# Side-chain substitutions in a minibinder against a CENP-V/GFA domain

The target is a CENP-V/GFA domain-containing protein from leotiomyceta.

Target sequence: MAHKSLKSTCHCGAITVIVPHQPEEINECQCTICRRYAAAWAYYKVNEIKFNMKEGAKLSQYVWGDKEKSFNFCENCGCICYWWPFEKKKADGSAADFGVNTRNMDPMEILHVNRKIENAWVFQPINNKTMAHEQDQAKY

Starting binder sequence: QQQPQQQPQEFVSEEEEIEDSVLIQEGIIQLLQRGKAKAAREIEEGMGYYTLAELRARVAELLAQ

Folding the sequences together gives this model.
Amino acid sequence: MAHKSLKSTCHCGAITVIVPHQPEEINECQCTICRRYAAAWAYYKVNEIKFNMKEGAKLSQYVWGDKEKSFNFCENCGCICYWWPFEKKKADGSAADFGVNTRNMDPMEILHVNRKIENAWVFQPINNKTMAHEQDQAKY
Amino acid sequence: QQQPQQQPQEFVSEEEEIEDSVLIQEGIIQLLQRGKAKAAREIEEGMGYYTLAELRARVAELLAQ
């Protein structure tokens, strides 16, 4: 049976991200960028994303650190719509994940979805890599 | 016939389908980044009417404009 798709629409309505089913879990990442967005992510495969957009809609992106993903926002209202991986396939050939911002969904559609807090500590260690935190981000 | 065949190839591999779908969605994103929302909508609305290969070709054409 087909699942009901869900819409995640920025505040001005210009950009809607459409995902194929209700999320299994909502992840509130507490890392430095995600806590600033106040975003709450649900993960889907990159080949599952669909869009609906108004005339004149425009997306923009923010990329930082070692550049594993972009954060994509509506240029008109600033709402963060989703994050997008640069690597589109996992090692086994299956599709990589992206995260849709569930803050932009109808809250009545996700009331029942369990929420998990990720990265609850203030910073996340990066194994021996130069931290993006040191080069192009706020120090906290 | 005025419209292309709507049925995709019977045995497209999962890896090939993912690659095509991703390239199309990357194209839609790039069109939206350029403010080409009408072009991005054309591609999105073409899903289900055209093969993934046809949609990839159309995306490339629109991005070249």
């Amino acid at each position: 049976m087909a699942h009901k798709s869900l819409k995640s629409t920025c505040h001005c309505g210009a950009i809607t991200v459409i995902v194929p089913h209700q999320p299994e879990e909502i992840n509130e990442c507490q890392c430095t960028i995600c806590r600033r967005y106040a975003a709450a992510w649900a993960y889907y495969k990159v080949n599952e994303i669909k869009f609906n957009m108004k005339e004149g809609a425009k997306l923009s992106q923010y990329v930082w650190g070692d550049k594993e993903k972009s954060f994509n926002f509506c240029e008109n209202c600033g709402c963060i719509c989703y994050w997008w991986p640069f690597e589109k396939k996992k090692a086994d050939g299956s599709a990589a994940d992206f995260g849709v911002n569930t803050r932009n969904m109808d809250p009545m559609e996700i009331l029942h979805v369990n929420r998990k807090i990720e990265n609850a500590w203030v910073f996340q260690p990066i194994n021996n890599k130069t931290m993006a935190h040191e080069q192009d981000q706020a120090k906290y | 016939q005025q419209q292309p065949q709507q049925q995709p190839q019977e045995f497209v591999s999962e890896e090939e389908e993912i690659e095509d779908s991703v390239l199309i969605q990357e194209g839609i994103i790039q069109l939206l980044q350029r403010g080409k929302a009408k072009a991005a909508r054309e591609i999105e609305e073409g899903m289900g009417y055209y093969t993934l290969a046809e949609l990839r070709a159309r995306v490339a054409e629109l991005l070249a404009q």

All structures and effects on binding described here are computed predictions, and none has been measured.

## Round 1: G35V

G35V replaces a glycine in a binder loop. The starting design cannot be placed reliably on the target, so none of its residues has known partners. The variant is predicted to bind more weakly, and its placement is also uncertain. The loop may need a backbone shape that glycine adopts more easily than valine.

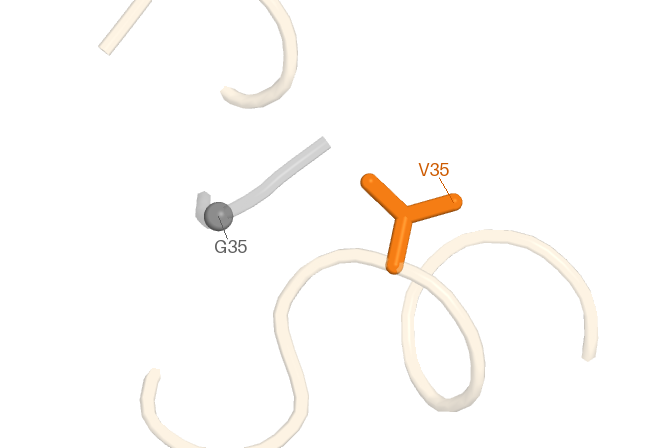
G35V, with the old binder laid onto the new pose, the old residue gray and the new orange; target residues, blue in other close-ups, are too distant to be drawn. In every panel, a dashed line is a polar contact in that particular model; the text counts only contacts that most of the models share.

## Round 2: E44M

In the binder's second helix, E44M exchanges a glutamate for a flexible, nonpolar side chain. Computed binding goes down. No dependable contacts show whether the loss of charge is responsible.

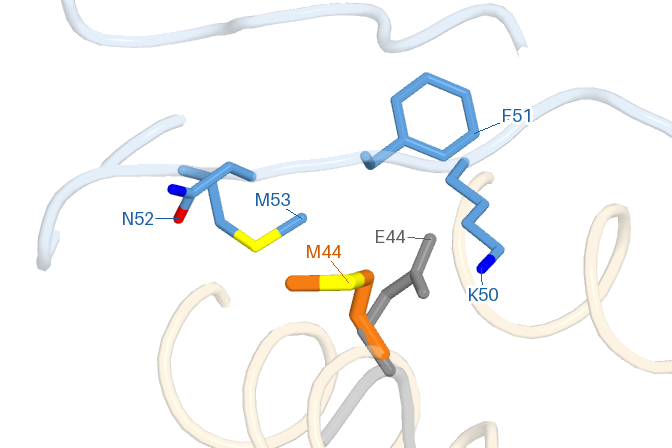
E44M with target residues K50, F51, N52 and M53.

## Round 3: E26K

E26K reverses a charge in the binder's first helix. The predicted effect is negative. An acid may be preferred here, although the binder's position is too uncertain to identify a partner.

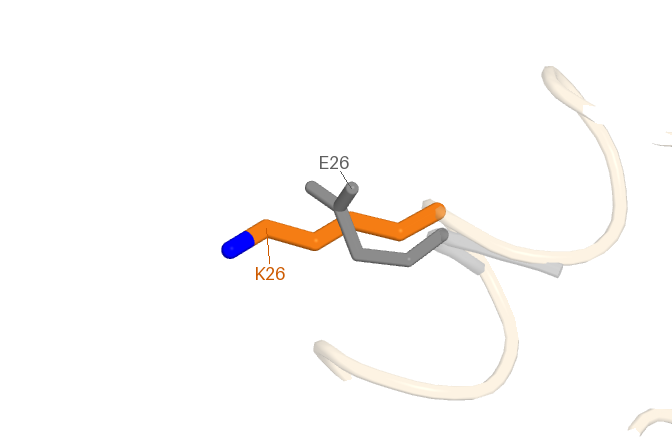
E26K, with the old binder laid onto the new pose and no target residue near enough to draw.

## Round 4: E15Y

E15Y puts an aromatic ring in place of another first-helix glutamate. Predicted binding is essentially unchanged, and the substitution is not kept. The binder still lacks a well-defined position on the target.

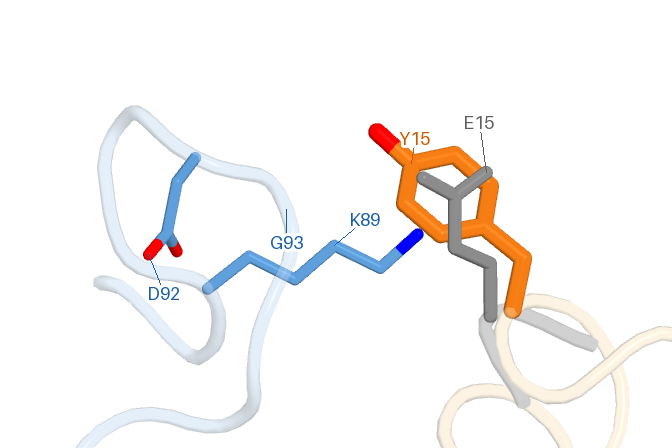
E15Y with target residues K89, D92 and G93.

## Round 5: E26Q

E26Q removes the charge of binder E26 while preserving its approximate size and shape. The variant comes out behind in the prediction. Its contacts are unresolved, but the losses with both lysine and glutamine suggest that the negative charge matters.

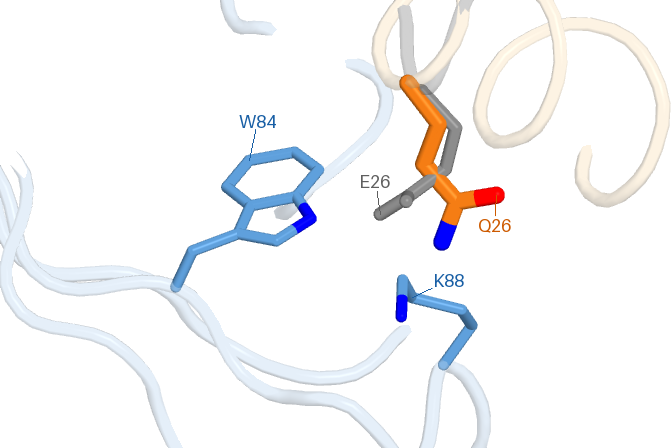
E26Q with target residues W84 and K88.

## Round 6: I29R

I29R replaces a branched hydrophobic residue in the first helix with a long, positively charged one. Predicted binding is reduced. The position may need a nonpolar side chain, though the modelled complex is too doubtful to confirm this.

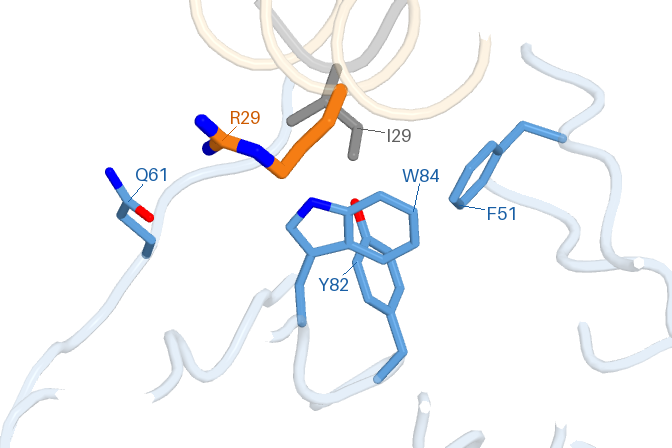
I29R with target residues F51, Q61, Y82 and W84.

## Round 7: E44Y

E44Y changes the second-helix glutamate of round 2 to tyrosine. This variant is predicted to bind more weakly, with no trustworthy interface to inspect. Since methionine also loses ground, nonpolar bulk appears to be a poor replacement for the acid.

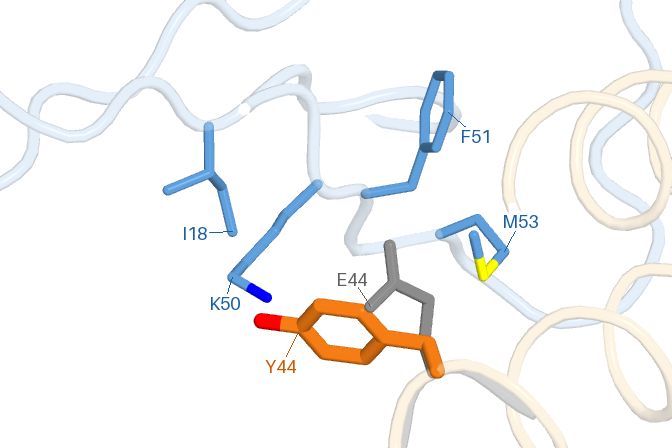
E44Y with the target's I18, K50, F51 and M53.

## Round 8: A40Y

A40Y swaps a methyl group on the second helix for a large aromatic side chain. Computed binding goes down, so the starting sequence remains the working design. Crowding is a possible cause, but there are no reliable contacts to support it.

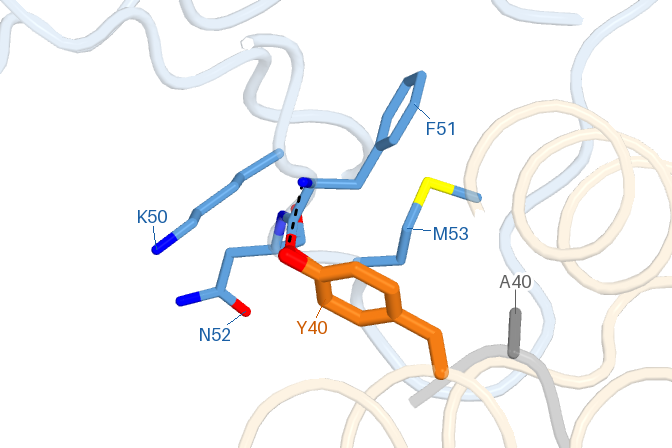
A40Y with target residues K50, F51, N52 and M53.

## Round 9: M47R

M47R replaces a second-helix methionine, whose partners are unknown, with arginine. The variant is predicted to bind more tightly and becomes the working design.

The binder now takes up a defined position, with its R47 lying against target K50. Both residues are positive, so this contact does not readily explain the gain. Their long hydrocarbon stems may touch while the charged ends reach toward water, an arrangement that could suit an exposed site better than methionine does.

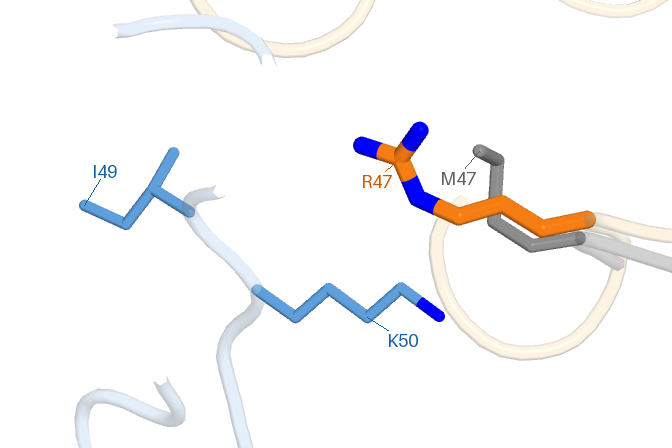
M47R with target residues I49 and K50.

## Round 10: A37I

A37I enlarges a second-helix alanine that, in the working design, rests against target loop residues G56 and A57. Computed binding goes down sharply, and the binder loses its defined position. Alanine probably allows a close approach to these small residues that branched isoleucine obstructs.

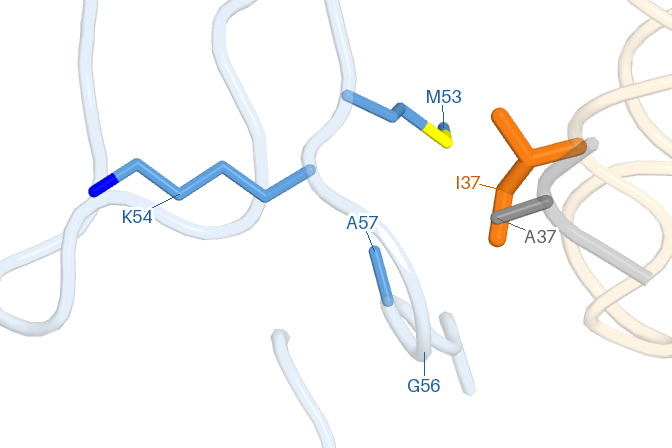
A37I with target residues M53, K54, G56 and A57.

## Round 11: A37M

A37M puts a long but unbranched side chain at the same site beside target G56 and A57. The predicted effect is negative, though less severe than with isoleucine. The complex again becomes uncertain, suggesting that flexibility does not fully offset the added volume.

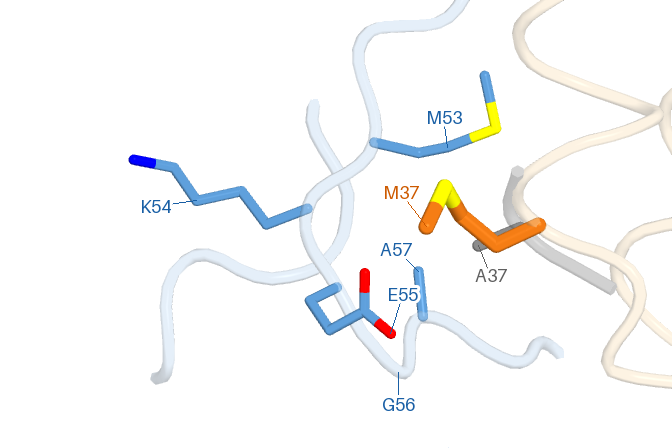
A37M with target residues M53 through A57.

## Round 12: A37T

With A37T, the alanine touching target G56 and A57 becomes a modestly larger, polar residue. Predicted binding is reduced, and no new contacts can be assigned. All three replacements are bigger than alanine, so limited room against the target loop is the simplest inference.

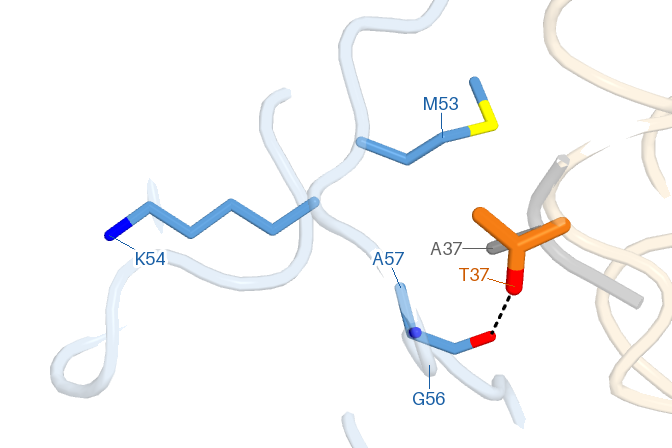
A37T with target residues M53, K54, G56 and A57.

## Round 13: E19Y

E19Y replaces a first-helix glutamate that forms a salt bridge with K89 in a target loop. The variant comes out behind in the prediction, and its placement is unreliable. Neutral tyrosine cannot reproduce the charge pair, which probably helps to anchor this helix.

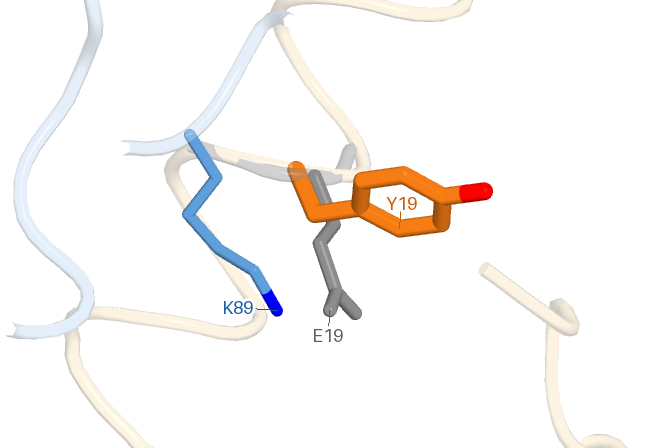
E19Y with target residue K89.

## Round 14: E15R

E15R reverses the charge of binder E15, which also forms a salt bridge with target K89. Computed binding goes down. The arginine lies close to the same lysine, so attraction likely gives way to repulsion. Tyrosine made little difference here in round 4, albeit in the starting design, so the added positive charge may matter more than the missing acid.

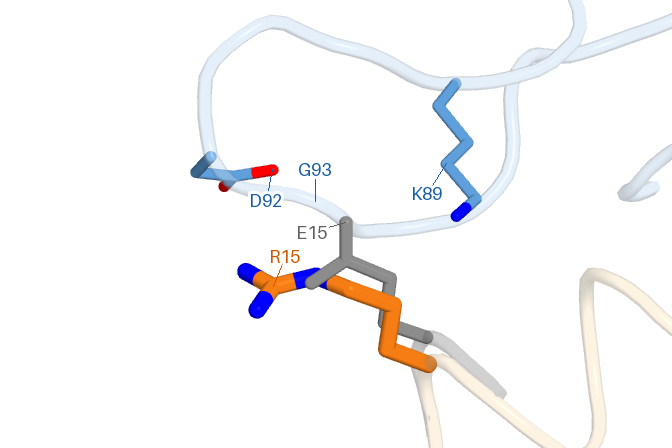
E15R with target residues K89, D92 and G93.

## Round 15: K38A

K38A shortens a second-helix lysine that only grazes target E55. Predicted binding is about the same, and the working design retains its lysine. The alanine makes no persistent contact with the target. Despite the opposite charges, the original pairing appears to contribute little.

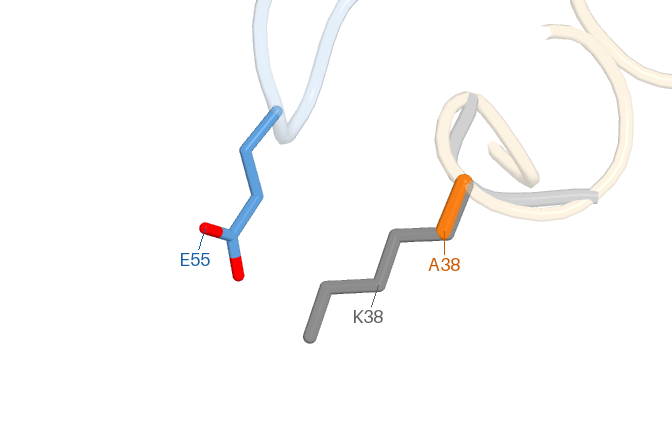
K38A with target residue E55.

## Round 16: E26Q

E26Q is now made in the design carrying M47R. Here binder E26 lies against target W84 and K88, forming a hydrogen bond with the tryptophan and a salt bridge with the lysine. The variant is predicted to bind more weakly and no longer has a clear position on the target. Glutamine can form hydrogen bonds but not salt bridges, so the charge is probably what counts, in keeping with rounds 3 and 5.

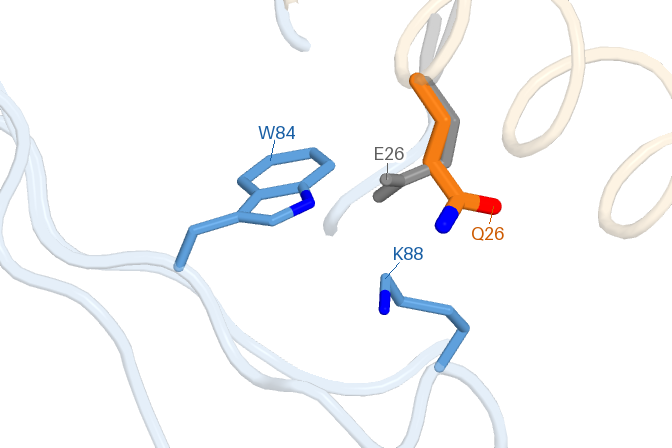
E26Q alongside the target's W84 and K88.

## Round 17: Q25N

Q25N shortens a first-helix side chain by one methylene group while keeping its amide. The glutamine forms hydrogen bonds to the backbone of target V46 and N47, and touches N47 and I49. Predicted binding is greatly improved, and the substitution is carried forward.

Binder N25 keeps those hydrogen bonds and adds one to the backbone of target I49. It still rests against I49, though no longer against N47. Elsewhere, binder I18 leaves target A95 for N47, binder V22 also meets N47, and binder R41 gains a hydrogen bond to the backbone of target K54. The shorter amide plausibly fits the target backbone better and lets both helices settle more closely.

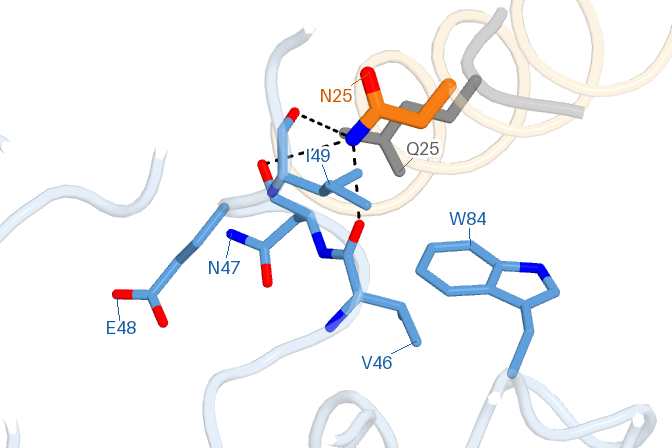
Q25N with target residues V46, N47, E48, I49 and W84.

## The best design and what the target favors

The best design in the series combines M47R and Q25N. It is predicted to bind far more tightly than the starting design, and its interface is modelled with confidence.

Final binder sequence: QQQPQQQPQEFVSEEEEIEDSVLINEGIIQLLQRGKAKAAREIEEGRGYYTLAELRARVAELLAQ

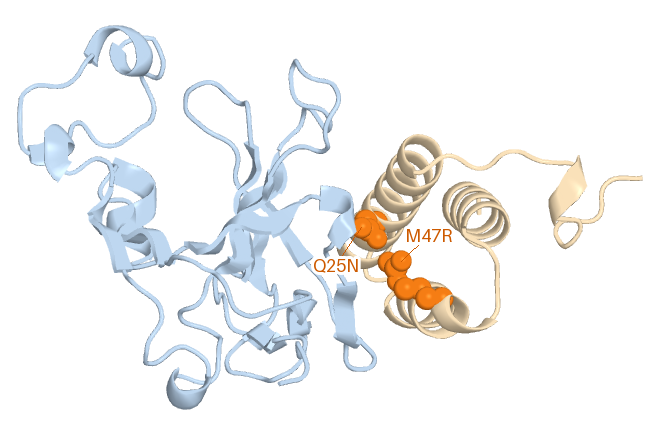
The final complex, with the target pale blue, the binder pale orange and the side chains introduced by M47R and Q25N as orange spheres.

On the binder's first helix, the predictions favor a short amide at position 25 to meet the backbone of target V46, N47 and I49. They also favor acids facing the target's lysine-bearing loop: E19 for K89, and E26 for K88 and nearby W84. Binder I28, I29 and L32 cover a largely hydrophobic strand surface formed by target F51, M53, L59, Y82 and W84. Of those binder residues only I29 is varied, and isoleucine is preferred to arginine.

On the second helix, the predictions favor a small residue, alanine, at position 37 against target G56 and A57, and arginine over methionine at position 47 beside target K50. Glutamate is preferred at position 44, where it touches target K50 and F51 and forms a hydrogen bond to the F51 backbone. Binder R41 adds hydrogen bonds to the backbone of target M53 and K54, though no round tests it.

For tighter predicted binding, the changes to avoid are added bulk at binder positions 37 and 40, valine in place of G35, positive charge at 15 or 29, and loss of the acids at 19, 26 and 44.